Student: I'm looking at a nanobody (VHH) set against ribosome-binding factor A from Fokinia, possibly just one domain of it. Residues are numbered sequentially along each chain.
Target sequence: MYNHYFKGQAPSNRQAMLAKAIRNEIALLAVRGELLEYGISGEEVTITGSNISRDLKNASVFVHINNFLNSKDSKENGNSAPYDLLLKNFENAKHFIRSKICAAMSMRYVPQLYFKRDHSIDALHEIDVVIRSLSN
Starting nanobody: EVQLVESGGGLVQAGGSLRLSCVASGISIKYPWAAWYRQPPGNERDWVATIMGFTTSYADSVKGRFTVSRDNAKNTLYLQMNSLEPEDTATYYCWDHRTNIWGQGTLVTVSS

Co-folded model of the target and the binder:
């Protein structure tokens, strides 16, 4: 009675719930160490979010390398190699990840996964650096 | 305690080869992100190569000549350096992203 499914559900509500579940499942795989053989560690990588298309056939999955902006491999080197390698590793793991999502969520059709760097965290770091410099 | 110890440096003629080793203790080398850097005499430390899992990337100056690999049983990261040139002369360091720990370095000298 009080846990009604949403009447007149818009595709955006279904998209949001599925995107959150996909993000959470991939994050669990990483934390459990199930992606280590693909070079993906939950200690060094965060799955920050996911968006899914209206037809539920395509999902963008956003990833972040923890503490990336504090290393010499950061944007200051002019080299995006760590993210290029990470995204290649996720691409190599894609079919394994989709099979795990299929099993965990009992899905008839698992969306295609497109792994992308999450640039929004980089922007927040730049803002924090500016704020700290103004405090001087 | 996490420790990285490089070895395998030395004097070599141009065109020669060396294999550097980086032995890790206190961590598993299975972690996906490690790198090799080098510091030429009187210069800043330069990026050489990165390994993340089994994928690798190289600085343009060493592509095709240097290869990074790992041996999980020995907890060791390797840098195979072939076709060495005098400009490859440097102290070579391994670095682990997770711990932000550097090794002590190993000197490579390439003579003409």
């Amino acid at each position: 009675m009080y846990n009604h499914y949403f009447k007149g559900q818009a595709p955006s509500n279904r998209q949001a719930m599925l995107a959150k579940a996909i993000r959470n499942e991939i994050a669990l795989l990483a934390v459990r160490g199930e992606l280590l053989e693909y070079g993906i560690s939950g200690e060094e990588v965060t799955i920050t979010g996911s968006n899914i298309s209206r037809d539920l056939k395509n999902a963008s999955v956003f990833v972040h390398i923890n503490n990336f902006l504090n290393s010499k491999d950061s944007k200051e080197n002019g080299n995006s190699a760590p993210y290029d390698l990470l995204l290649k590793n996720f691409e190599n793991a894609k079919h394994f990840i989709r099979s795990k999502i299929c099993a965990a969520m009992s899905m008839r059709y698992v969306p295609q996964l497109y792994f992308k760097r999450d640039h929004s965290i980089d922007a927040l770091h730049e803002i924090d650096v500016v704020i700290r410099s103004l405090s001087n | 305690e996490v420790q990285l110890v490089e070895s395998g440096g030395g004097l070599v003629q141009a065109g020669g080869s060396l294999r550097l080793s980086c032995v890790a203790s206190g961590i598993s080398i299975k972690y996906p992100w490690a790198a090799w850097y080098r510091q030429p005499p009187g210069n800043e430390r330069d990026w050489v190569a990165t390994i993340m899992g089994f994928t690798t990337s190289y600085a343009d100056s060493v592509k095709g000549r240097f290869t990074v690999s790992r041996d999980n049983a020995k907890n060791t990261l390797y840098l195979q350096m072939n076709s060495l040139e005098p400009e490859d002369t440097a102290t070579y360091y391994c670095w682990d992203h997770r711990t932000n720990i550097w090794g002590q370095g190993t000197l490579v000298t390439v003579s003409s």
How does this design sit on the target?

Tutor: First, a caution: the structures and the binding outcomes we discuss are all computed, and none has been measured. In the model, all three CDRs touch the target. In CDR1, the binder's P32 rests on target residues G39, S41 and E44, while W33 packs against I65, F68, D73 and P82 and hydrogen-bonds to D73. In CDR2, M52 lies on P82, L85 and L86, and its backbone hydrogen-bonds to N89. T50 and S57 also touch L85, and T55 meets K88 and N89. In CDR3, R98 forms a salt bridge with E43, and H97 hydrogen-bonds to E44 and to the backbone of N66. This design is our first baseline.

Student: Start in CDR2. What does M52Q do?

Tutor: M52Q brings a large predicted loss, so the baseline stays. M52 covers P82, L85 and L86, but with Q52 the model no longer settles on a reliable placement. A likely reason is that a polar amide suits this greasy patch less well than methionine does.

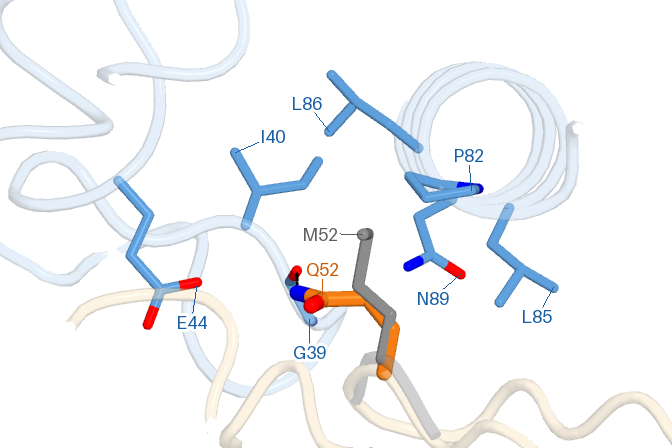
Close-up of M52Q, with the old side chain in gray, the new one in orange and target residues, including P82, L85, L86 and N89, in blue. Dashes in these pictures mark polar contacts in a single prediction; a bond that most other predictions lack is treated as absent in the text.

Student: And P32L in CDR1 together with T55I in CDR2?

Tutor: The pair is far inferior by the score, and the baseline is kept. P32 had touched G39, S41 and E44, and T55 had packed on K88 and N89 with a hydrogen bond to N89. Neither new side chain has a dependable position in the model. Both replacements swap in greasy side chains near polar or charged residues, which may be part of the problem, but the variant can't say which one does the harm.

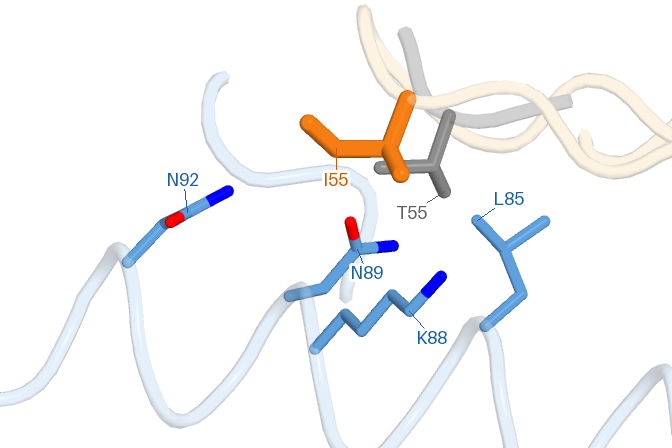
Close-up of T55I, with target residues L85, K88, N89 and N92.

Student: What about P32K by itself?

Tutor: P32K is computed to be favorable and becomes the new baseline. K32 forms a salt bridge with the target's E43 and packs on L36, S41 and E44, giving up proline's contact with G39. Nearby, the backbone of W33 gains a hydrogen bond to E44, while R98 no longer packs on E44. The simplest inference is charge: a positive side chain suits a spot beside two glutamates.

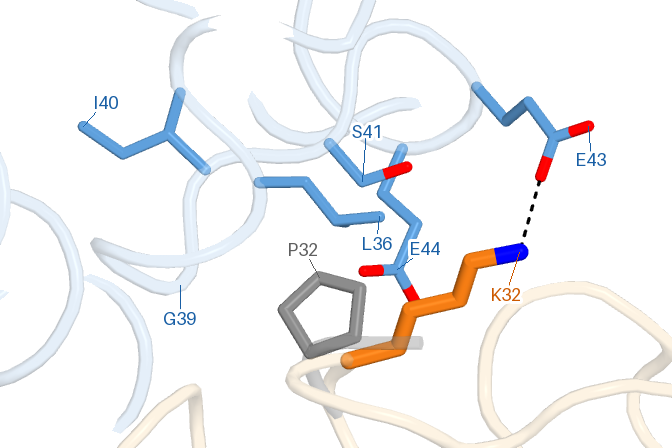
Close-up of P32K, with target residues L36, G39, I40, S41, E43 and E44.

Student: Next is G53N, in CDR2.

Tutor: A large predicted loss; K32 stays in the baseline, and so does G53. That glycine only grazes G39 and N89, yet with asparagine there the predicted docking becomes unreliable. Size is the probable issue, since there may be little room for a side chain here.

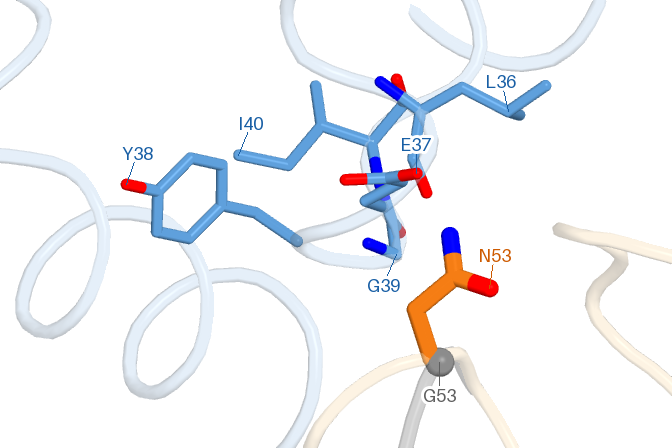
Close-up of G53N, with the variant laid onto the earlier design's pose near target residues L36, E37, Y38, G39 and I40.

Student: Back to position 52, with M52G?

Tutor: M52G is computed to be strongly unfavorable, and the baseline doesn't move. Glycine has no side chain to cover P82, L85 and L86 as methionine does, and again no trustworthy placement emerges. The lost greasy surface is a reasonable explanation.

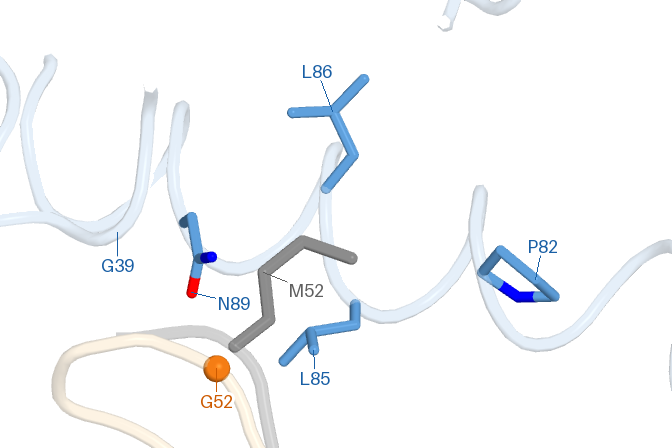
Close-up of M52G, with target residues G39, P82, L85, L86 and N89.

Student: And G53V combined with T56D?

Tutor: This variant is far inferior by the score, so it is dropped. Before the change, G53 lightly met G39 and N89, and T56 lightly met L85; afterwards, the model has no firm position for either residue. Added bulk at 53 could be to blame, as with G53N, but aspartate's charge near a leucine could also hurt. The two effects can't be separated here.

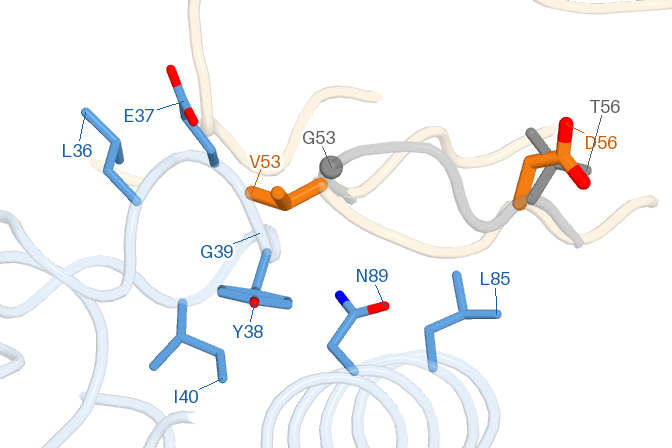
Close-up of G53V and T56D, with the variant laid onto the earlier design's pose near target residues including L36, E37, G39, L85 and N89.

Student: What happens with Y31G in CDR1 plus F54I in CDR2?

Tutor: A predicted loss, though a smaller one than the last; the baseline holds. Y31 packs on L36 and E37, whereas G31 only brushes L36, G39 and I40. F54 had little more than a light touch on E37, and I54 has no lasting contact at all. H97 also loses its hydrogen bond to E44. Losing tyrosine's broad ring probably matters, but the pairing leaves that unproven.

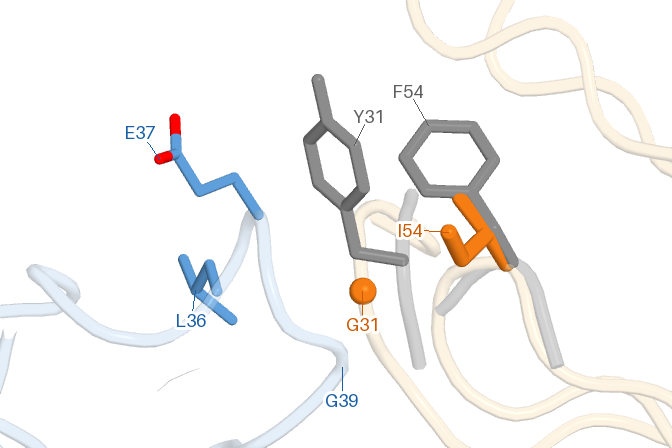
Close-up of Y31G and F54I, with target residues L36, E37 and G39.

Student: Now T99R, in CDR3.

Tutor: By prediction, T99R changes binding very little, and the baseline is retained. Neither T99 nor R99 keeps a contact with the target, which fits the flat result. Y37, in the framework, does lose a hydrogen bond to the backbone of D73, apparently at no real cost.

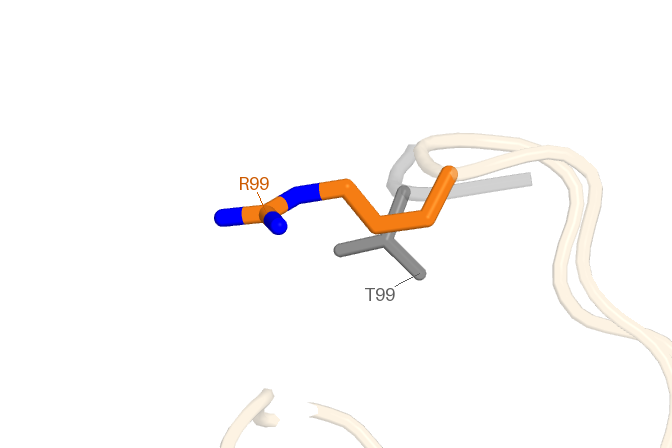
Close-up of T99R, where no target residue is close enough to be drawn.

Student: How about W33L in CDR1 with M52F in CDR2?

Tutor: Together they are superior by the score, and both go into the baseline. L33 keeps its backbone hydrogen bond to E44 and its packing on P82, but gives up tryptophan's contacts with I65, F68 and D73. F52 still covers L85 and L86, adds G39 and I65, and keeps the backbone hydrogen bond to N89, though it loses P82. H97 now packs on F68 but no longer hydrogen-bonds to E44. Phenylalanine's large aromatic surface may well suit this greasy patch, but the pair doesn't show how much each replacement contributes.

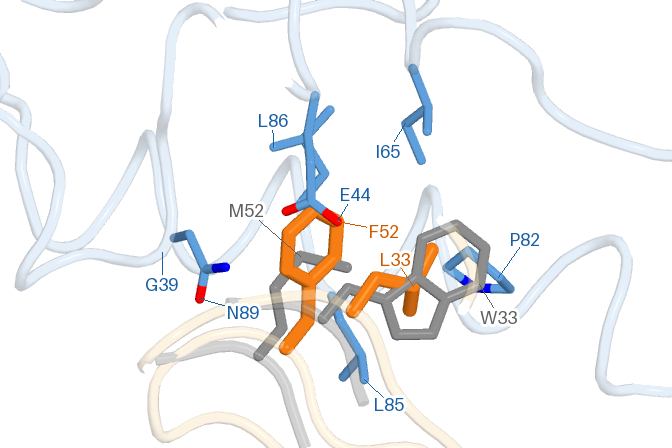
Close-up of W33L and M52F, with target residues G39, E44, I65, P82, L85, L86 and N89.

Student: On that baseline, what does T55L do?

Tutor: It comes out level with the baseline, which is left as it was. T55 packs on L85 and K88 and hydrogen-bonds to N89. L55 loses that bond and packs on K88 and N89 instead. Leucine's extra greasy surface may roughly offset the lost polar contact.

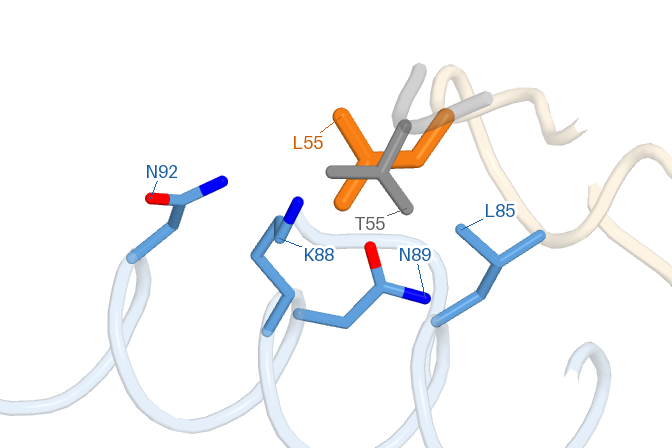
Close-up of T55L, with target residues L85, K88, N89 and N92.

Student: And S57A, also in CDR2?

Tutor: S57A gives a predicted gain and is carried forward. Both S57 and A57 pack on L85, so the contact itself barely changes, and H97 even loses its hydrogen bond to the backbone of N66. One plausible reason is polarity: alanine has no hydroxyl to set against a leucine.

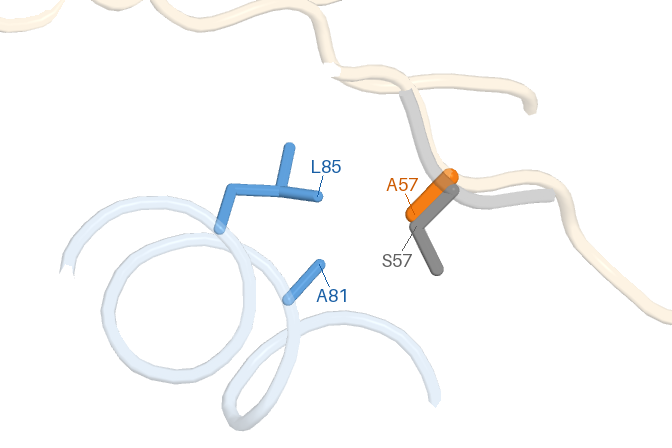
Close-up of S57A, with target residues A81 and L85.

Student: Does F54W make a difference?

Tutor: Hardly any, by prediction, so F54 remains. Phenylalanine and tryptophan alike make only slight contact with E37. Swapping one aromatic ring for a larger one at the edge of the interface seems to matter little.

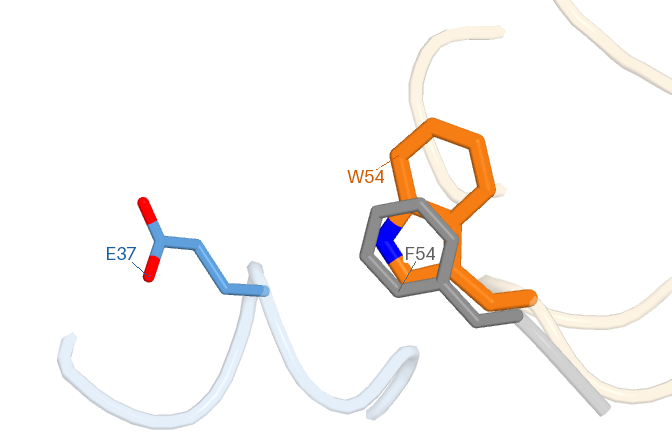
Close-up of F54W, with target residue E37.

Student: Then T55V?

Tutor: T55V is computed to be strongly unfavorable, and the baseline keeps its threonine. V55 still packs on L85 and K88 but loses the hydrogen bond to N89. W47 also leaves G78, while Y37, W95 and H97 pick up contacts. The missing bond can't be the whole story, because T55L loses it too without a real penalty. These contacts don't explain the size of the drop.

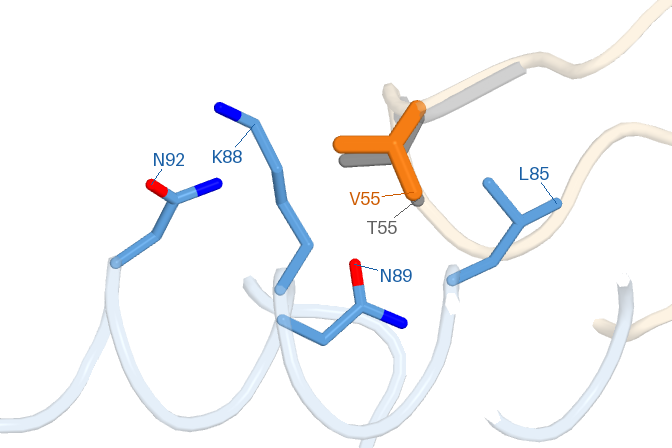
Close-up of T55V, with target residues L85, K88, N89 and N92.

Student: What about R98L with T99R, both in CDR3?

Tutor: The pair scores about even with the baseline, so neither is adopted. R98's salt bridge with E43 disappears, and L98 packs on E43 and E44 instead. R99 still has no lasting contact, while H97 picks up I65 and the backbone of N66. K32 also pairs with E43, which may soften the loss of R98's charge.

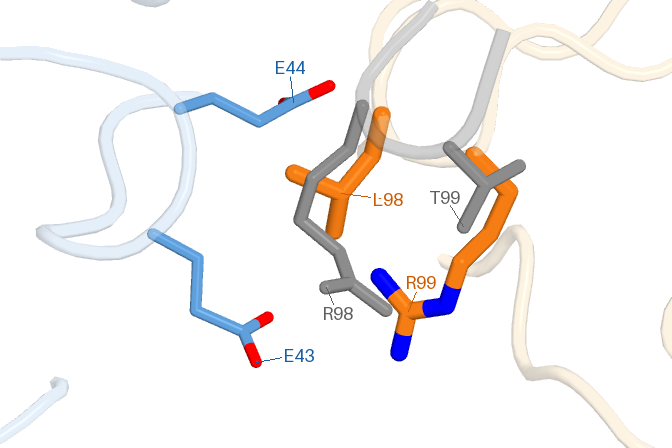
Close-up of R98L and T99R, with target residues E43 and E44.

Student: And F52K?

Tutor: A large predicted loss, and F52 stays. It had packed on G39, I65, L85 and L86, but with lysine the model finds no dependable placement. A charged side chain is probably a poor match for so greasy a patch.

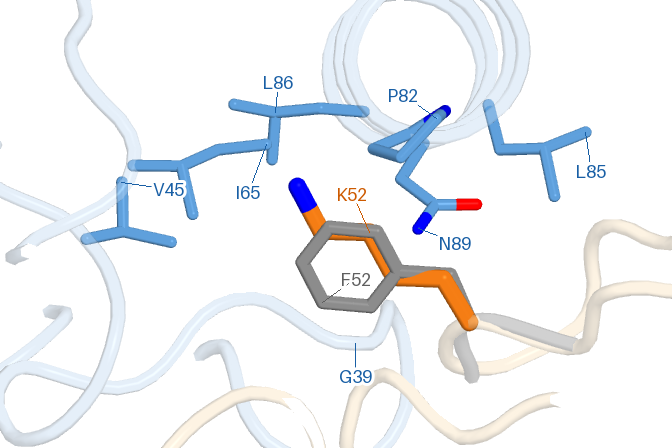
Close-up of F52K, with the variant laid onto the earlier design's pose near target residues including G39, I65, P82, L85, L86 and N89.

Student: So which design is the overall best?

Tutor: The baseline now carrying K32, L33, F52 and A57. It shows a large predicted gain over the starting design, and its modelled interface is confident.
Final nanobody: EVQLVESGGGLVQAGGSLRLSCVASGISIKYKLAAWYRQPPGNERDWVATIFGFTTAYADSVKGRFTVSRDNAKNTLYLQMNSLEPEDTATYYCWDHRTNIWGQGTLVTVSS

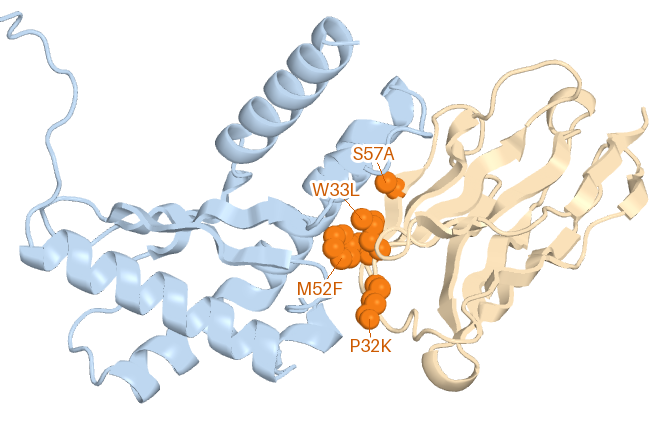
The whole final complex, with the target in pale blue, the binder in pale orange and the side chains that differ from the start as orange spheres.

Student: What does this target want from a binder?

Tutor: The predictions favor a large, greasy side chain at 52, over I65, L85 and L86. Phenylalanine and methionine both serve there, while glutamine, glycine and lysine each bring a large predicted loss. At 32, near E43 and E44, they favor a positive charge. Position 57 prefers small, nonpolar alanine against L85. Position 53 is best left as glycine: asparagine alone is costly, and valine fared badly too, though alongside T56D.

Other lessons are less certain. L33 arrived with F52, so its own value is unknown. Y31 looks worth keeping for its packing on L36 and E37, but it was only tested together with F54I. At 55, threonine is the safe choice; leucine is tolerated and valine is not, for reasons the contacts don't reveal. R98 pairs with E43 but doesn't look essential, and positions 54 and 99 have little influence in the replacements that isolate them. Above all, avoid polar, charged or missing side chains at 52, and added bulk at 53.